User: The target is a bacterial formyl transferase N-terminal domain-containing protein.

Target sequence: MRIAIITQEDPFYLPPALNTLCQTQKDNIVALIVTPSFNEKITSTAKRLYHFYGAFDFSRLLAYYAWAKALNHLNYWRPLTRPYSASEIAHRYDIDLYQPSKINAANFVDTLKHKIRPDLLVSVAASQILKKSVLEVPPLGCINLHSAPLPRYQGMMPNFWTMVNNEPEATVTIHYMVEKLDAGDIILQKSVPINPSDSLHDLMVRSKIIGAKALLEAIDKIEAGTVDAKPQDSTQATYFSFPTRKDAHRLRFQGRRLL

Starting nanobody, numbered sequentially: EVQLVESGGGLVQPGGSLRLSCTTSTSLSSLYIMGWYRQAPGKQRELVASILDSGFTNYADSMKGRFTISRDNARNTVFLEMNNLTTEDTAVYYCNANSGKRGKNRDEYWGQGTQVTVSS

Structure prediction before any mutation:
């Protein structure tokens, strides 16, 4: 099976999940496609994150980011720690790296059709919507990891919304991708514990690791022909956008930390 | 080299049905993935349906419920049953095959295509 992974750069949550996928599936993963982490200017992203995290936690986030970048640099010399970038993962596993600015652009779609030639696309926090021209390239389809009990919690930051809405546990869902965001048929779902002392960060780390293992199970089912994907009940669908400062305050009022 | 020969295309009225056949020059057990693609005039080639050697099937979203892909290993043939056809299904339909289950080295094969015309 030829697998291409679509993801973004992130030092905190995605590299451990990508590492879990590659450890098992390295012989089948032929491409790592890294889309831009922010579809807006860095200053606009920094402002939005500052408003969401607040001054103290944003400062801590910057310190964590600086530390992760230092470890990422050191890992290219001596891979002494876990990976901290998708680019580092591509290097460790000798996987071809692609960095299209726009995944739906005709020149990249041609690369996908004629050079990469994936049987299956696996999306892990892709930062861009995949249009029909991309979705229909792999003959086995496209699957996505979403950290929510779909059809509920479609959209952005599902672990945040799950936590602030006091769900008894989080969920990871592996589903087929369609042009309508988070709406494709469900392959499988796994429970993710929410511990009393968890921050949002702790839950996001746990969800991505469990999600990577769920992706491996879904890939095995697809290869074996044992997938029994179920359509989502659209009458139960809920949607959430990126949380505001007000939403972050709600979570803190409940006694939870963001970091 | 693997040869793929499509048949069963033709002219059909809207709401009608057709069954396309793709016969391979080699055993289907040597082919990992087979599929049907189509190309309408002025459009890019698009996936219609695919089938693994394990029997797993996948369909483009617009084809679900109308089209069925199947395989007959004894006859080295892959079928596409198309029901409830519309004028938008008018295209050249191509059979596709990919050898090799693993790795970065795999051969891809295409048929010559068969014309399907849905006329009102």
């Amino acid at each position: 099976m030829r697998i291409a992974i679509i993801t973004q750069e992130d030092p905190f949550y995605l590299p451990p999940a990508l590492n879990t996928l590659c450890q098992t599936q390295k012989d089948n993963i032929v491409a790592l496609i890294v889309t831009p982490s922010f579809n807006e200017k860095i200053t606009s992203t920094a402002k939005r994150l500052y408003h969401f995290y607040g001054a103290f936690d944003f400062s801590r986030l910057l310190a964590y980011y600086a530390w992760a970048k230092a470890l990422n640099h050191l890992n290219y010399w001596r891979p002494l720690t876990r990976p901290y970038s998708a680019s580092e993962i591509a290097h460790r596993y000798d996987i071809d790296l692609y960095q299209p600015s726009k995944i739906n652009a005709a020149n990249f779609v041609d690369t996908l059709k004629h050079k990469i030639r994936p049987d299956l696309l696996v999306s892990v926090a892709a930062s861009q919507i995949l249009k029909k021209s991309v979705l229909e390239v792999p003959p086995l389809g496209c699957i996505n990891l979403h950290s929510a009990p779909l059809p509920r919690y479609q959209g952005m930051m599902p672990n945040f919304w799950t936590m602030v809405n006091n769900e008894p546990e989080a969920t990871v869902t592996i589903h087929y991708m369609v042009e309508k965001l988070d709406a494709g048929d469900i392959i499988l779902q796994k429970s993710v514990p929410i511990n009393p002392s968890d921050s949002l960060h702790d839950l996001m780390v746990r969800s991505k690791i469990i999600g990577a293992k769920a992706l491996l199970e879904a890939i095995d089912k697809i290869e074996a022909g044992t997938v029994d994907a179920k359509p989502q009940d659209s009458t139960q669908a809920t949607y959430f956008s990126f949380p505001t400062r007000k939403d972050a305050h709600r979570l803190r009022f409940q006694g939870r930390r963001l970091l | 080299e693997v040869q793929l020969v499509e048949s069963g295309g033709g002219l059909v009225q809207p709401g009608g049905s057709l069954r396309l056949s793709c016969t391979t020059s080699t055993s289907l057990s040597s082919l990992y993935i087979m599929g049907w693609y189509r190309q309408a005039p002025g459009k890019q080639r698009e996936l219609v349906a695919s089938i693994l050697d394990s029997g797993f099937t996948n369909y483009a979203d617009s084809m679900k419920g109308r089209f069925t892909i199947s395989r007959d290993n004894a006859r080295n043939t892959v079928f596409l049953e198309m029901n409830n056809l519309t004028t938008e299904d008018t295209a050249v339909y191509y059979c596709n095959a990919n050898s090799g289950k693993r790795g970065k080295n795999r051969d891809e094969y295409w048929g010559q295509g068969t014309q399907v015309t849905v006329s009102s």

Model: All structures and mutation effects here are inferred from computational predictions, not measured.

User: The first round is Asn58Val, in the binder's CDR2. Asn58 hydrogen-bonds to the backbone of target Pro139 and rests against Pro139 and Leu140. What happens?

Model: The modelled interaction gets much weaker, and no reliable binding arrangement emerges. Valine, nonpolar and branched near the backbone, may fit this target loop poorly.

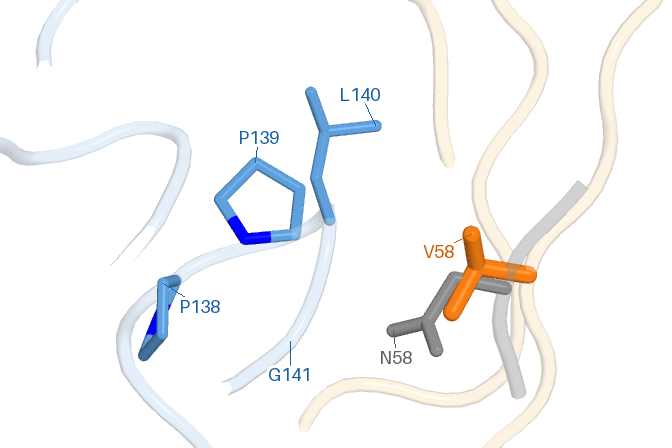
Asn58Val beside target Pro139 and Leu140, with the old side chain gray, the new one orange and target residues blue. In every panel, a dashed line is a polar contact in that particular model; some don't hold up in repeat predictions, and the text doesn't count them.

User: What about Ser54Met? This CDR2 serine hydrogen-bonds to the backbone of target Glu223 and touches Ala224.

Model: It is predicted to diminish binding sharply. The nanobody's placement becomes uncertain, perhaps because methionine is too long for this helix end and lacks the hydroxyl.

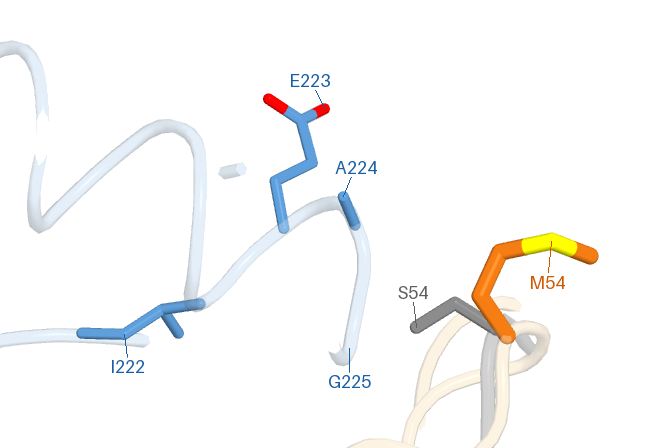
Ser54Met overlaid on the parent's pose, near target Glu223 and Ala224.

User: Binder Ser50 touches target Pro139 and hydrogen-bonds to its backbone. How does Ser50Tyr fare?

Model: The predicted effect is strongly negative, with no convincing complex. Tyrosine keeps a hydroxyl, but its ring probably cannot fit where serine sits.

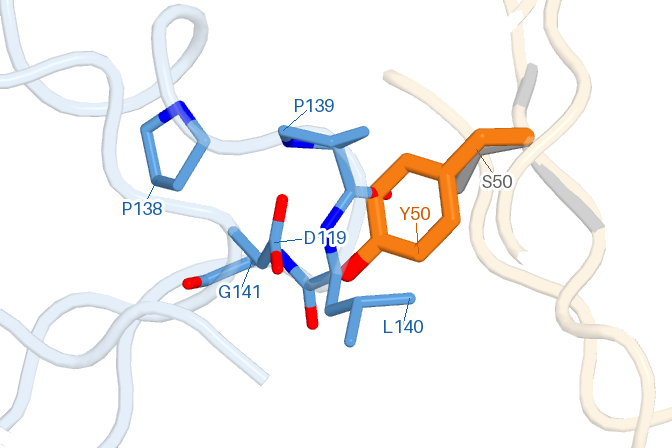
Ser50Tyr overlaid on the parent's pose, near target Pro139.

User: And Asn58Asp, replacing the amide that bonds to target Pro139?

Model: This is predicted to be highly deleterious. No dependable pose remains. Aspartate is similar in size, but its negative charge is probably unwelcome beside backbone carbonyls and nonpolar side chains.

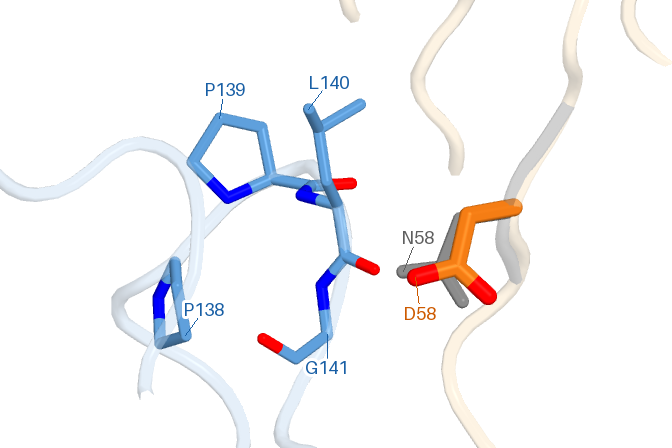
Asn58Asp overlaid on the parent's pose, near target Pro139 and Leu140.

User: Phe56 in CDR2 lies against target Leu140, Ile222, Gly225 and Val227. What does Phe56Lys do?

Model: It greatly weakens the modelled interaction, leaving the binding geometry unresolved. A flexible, charged side chain is likely a poor cover for this hydrophobic patch.

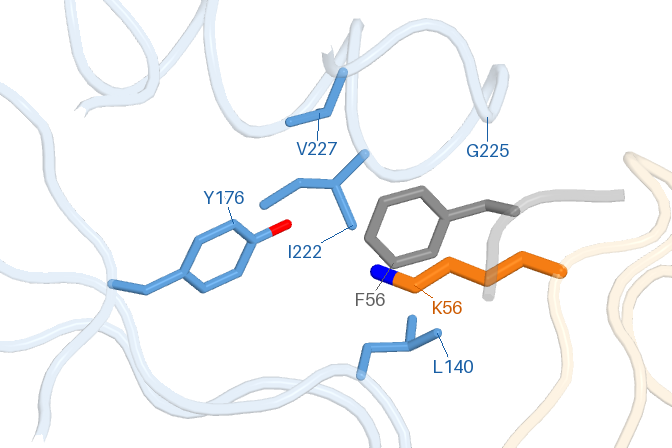
Phe56Lys with target Leu140, Ile222 and Val227.

User: How about Ser54Arg, at the serine that bonds to the backbone of target Glu223?

Model: Predicted binding falls steeply, and the nanobody cannot be placed reliably. Arginine could in principle pair with the glutamate, but its bulk probably prevents a close approach to the helix.

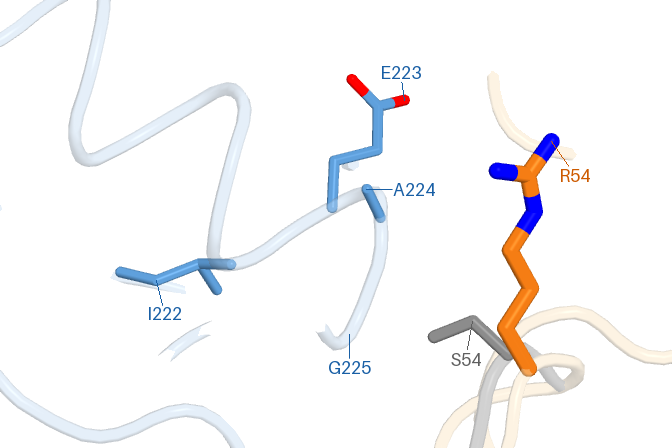
Ser54Arg with target Glu223 and Ala224.

User: Ser30 in CDR1 has no consistent contact with the target. What comes of Ser30Asn?

Model: It is predicted to be neutral, so the starting design remains the parent. Asn30 finds no lasting partner either, which may explain the indifference. Binder Tyr32 gains a hydrogen bond to target Glu223 without evident benefit.

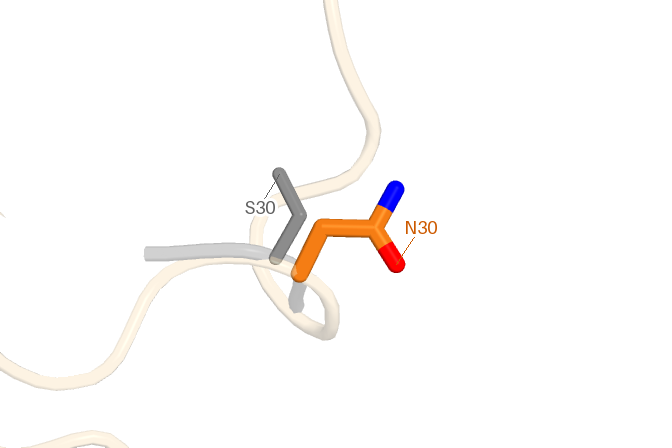
Ser30Asn, with no target residue near enough to draw.

User: Next is Glu108Ser in CDR3, where the glutamate only grazes target Arg117.

Model: The modelled interaction gets stronger, and this becomes the parent. Ser108 makes no persistent contact, but binder Tyr32 hydrogen-bonds to target Glu223, and binder Ser54 to the backbone of target Gly225. The benefit may be indirect, as the contacts at 108 do not explain it.

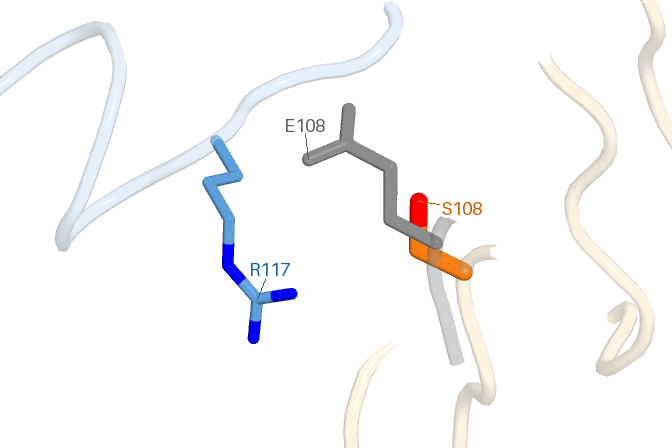
Glu108Ser with target Arg117.

User: Binder Ser54 now bonds to the backbones of target Glu223 and Gly225 while touching Ala224. What does Ser54Thr do?

Model: The predicted effect is negative, so serine stays. Threonine still touches Ala224 but loses both hydrogen bonds, and binder Arg106 comes near the like-charged target Arg2. Even an extra methyl group seems enough to misalign the hydroxyl.

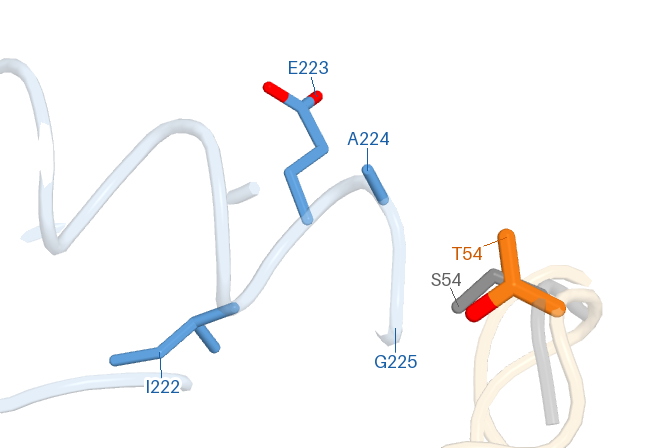
Ser54Thr with target Glu223, Ala224 and Gly225.

User: What about Asn58His? The asparagine still contacts target Pro139 and Leu140 and bonds to the Pro139 backbone.

Model: It is predicted to boost binding greatly and is carried forward. His58 gives up the hydrogen bond but lies across target Pro139, Leu140 and Gly141, suggesting that a flat, polar ring's broader coverage outweighs that loss. Relative to the parent, binder Lys64 gains a salt bridge to target Asp185, while binder Arg106 nears target Arg2.

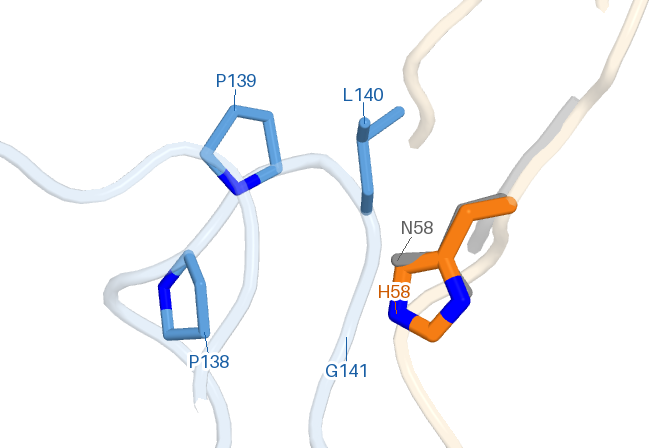
Asn58His with target Pro139, Leu140 and Gly141.

User: Arg102 in CDR3 leans on target Asp27 and Asn28. How does Arg102Asn compare?

Model: Predicted binding is essentially unchanged, and the parent is kept. Asn102 just brushes target Met1 and Asp27, and binder Arg106 is no longer close to the charge of target Arg2. Either these changes offset each other or Arg102 contributes little.

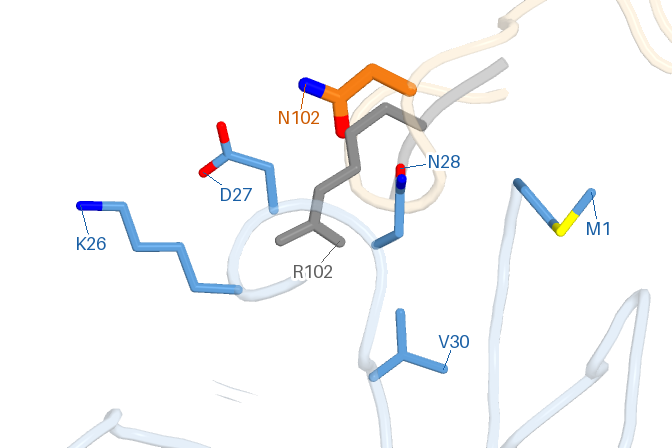
Arg102Asn with target Met1, Asp27 and Asn28.

User: Its neighbour Gly103 hydrogen-bonds through its backbone to target Arg2. What follows from Gly103Ala?

Model: This mutation is predicted to be beneficial and joins the parent. Ala103 keeps the bond and adds contact with target Asn28. The methyl group probably fills a small gap and may also stiffen CDR3.

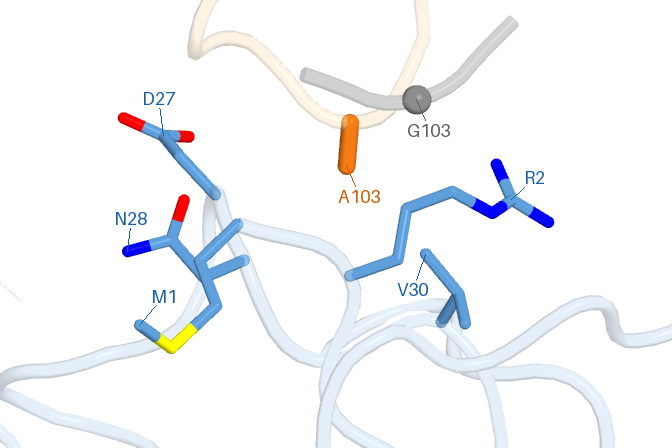
Gly103Ala with target Arg2 and Asn28.

User: And His58Val, replacing the ring that spans target Pro139, Leu140 and Gly141?

Model: The modelled interaction becomes far weaker, so histidine is retained. Valine reaches Pro139 and Leu140 but not Gly141. Binder Tyr32 loses its bond to target Glu223, and binder Ser54 loses its Ala224 contact and Gly225 bond. A poor fit at 58 appears to unsettle other parts of the interface.

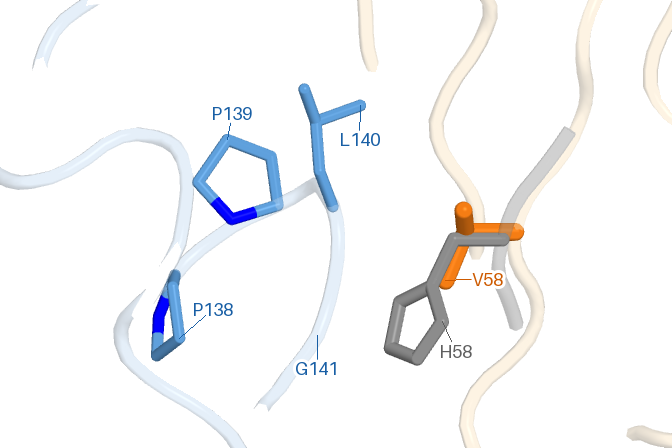
His58Val with target Pro139, Leu140 and Gly141.

User: Tyr32 in CDR1 touches target Met1 and Glu223, hydrogen-bonding to the latter. What is the effect of Tyr32Arg?

Model: It is predicted to diminish binding and is not kept. Arg32 forms a salt bridge with Glu223, but that apparently cannot replace the ring's snug fit against both residues.

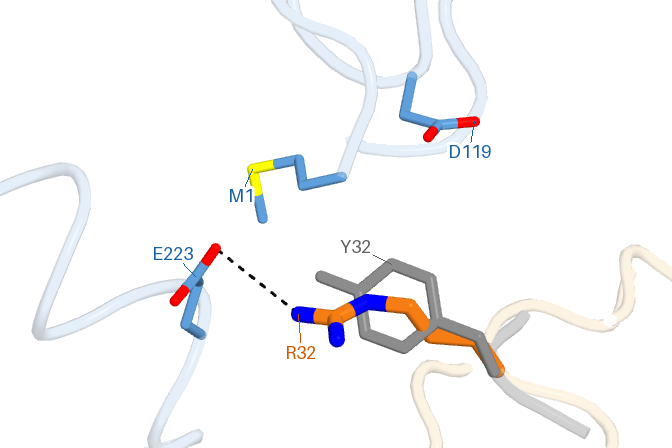
Tyr32Arg with target Met1 and Glu223.

User: Arg106 in CDR3 lies against target Arg2 and forms a salt bridge with Asp119. What about Arg106Gly?

Model: A large negative effect is predicted, so the parent stands. Gly106 holds neither contact, and binder Tyr32 loses its bond to target Glu223. Binder Glu46 gains a salt bridge to target Lys132, presumably too little to offset the lost anchor and a looser loop.

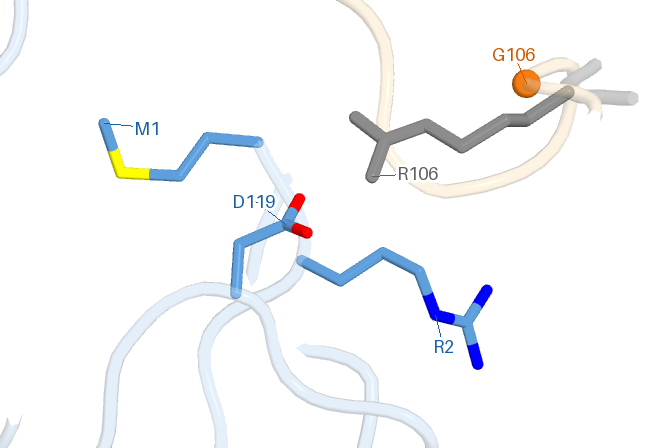
Arg106Gly with target Arg2 and Asp119.

User: How does Ser50Phe fare, replacing the CDR2 serine that touches and bonds to target Pro139?

Model: It is predicted to be severely deleterious and is dropped. No trustworthy pose emerges. As with tyrosine, a ring probably crowds the target loop while removing serine's hydrogen bond.

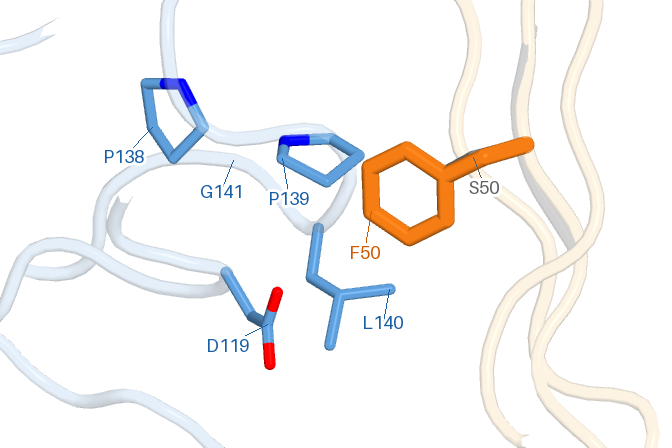
Ser50Phe overlaid on the parent's pose, near target Pro139.

User: Which design comes out best overall?

Model: The one combining Asn58His, Gly103Ala and Glu108Ser. Its interface is confidently predicted, and its modelled interaction is much stronger than the starting design's.

Final sequence: EVQLVESGGGLVQPGGSLRLSCTTSTSLSSLYIMGWYRQAPGKQRELVASILDSGFTHYADSMKGRFTISRDNARNTVFLEMNNLTTEDTAVYYCNANSGKRAKNRDSYWGQGTQVTVSS

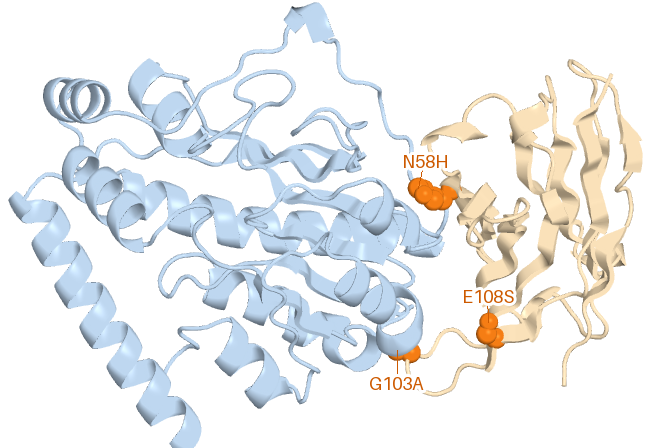
The final complex, with the target pale blue, the binder pale orange and the mutated side chains as orange spheres.

User: What does this target want from a binder?

Model: The predictions favor a CDR2 that fits closely against the target's Pro139 to Gly141 loop and the helix end around Glu223. That means small hydrogen-bonding serines at binder positions 50 and 54, phenylalanine at 56 over the hydrophobic patch, and histidine at 58 along the loop.

Outside CDR2, they favor Tyr32 against target Met1 and Glu223, Arg106 paired with target Asp119, and a compact alanine at 103 beside target Asn28. Serine is preferred to glutamate at 108 for unclear reasons, while positions 30 and 102 tolerate asparagine.

They argue against aromatic rings at 50, anything larger than serine at 54, lysine at 56, valine or aspartate at 58, and removing the side chain at 106. They also disfavor trading the ring at 32 for arginine, even though it makes a salt bridge.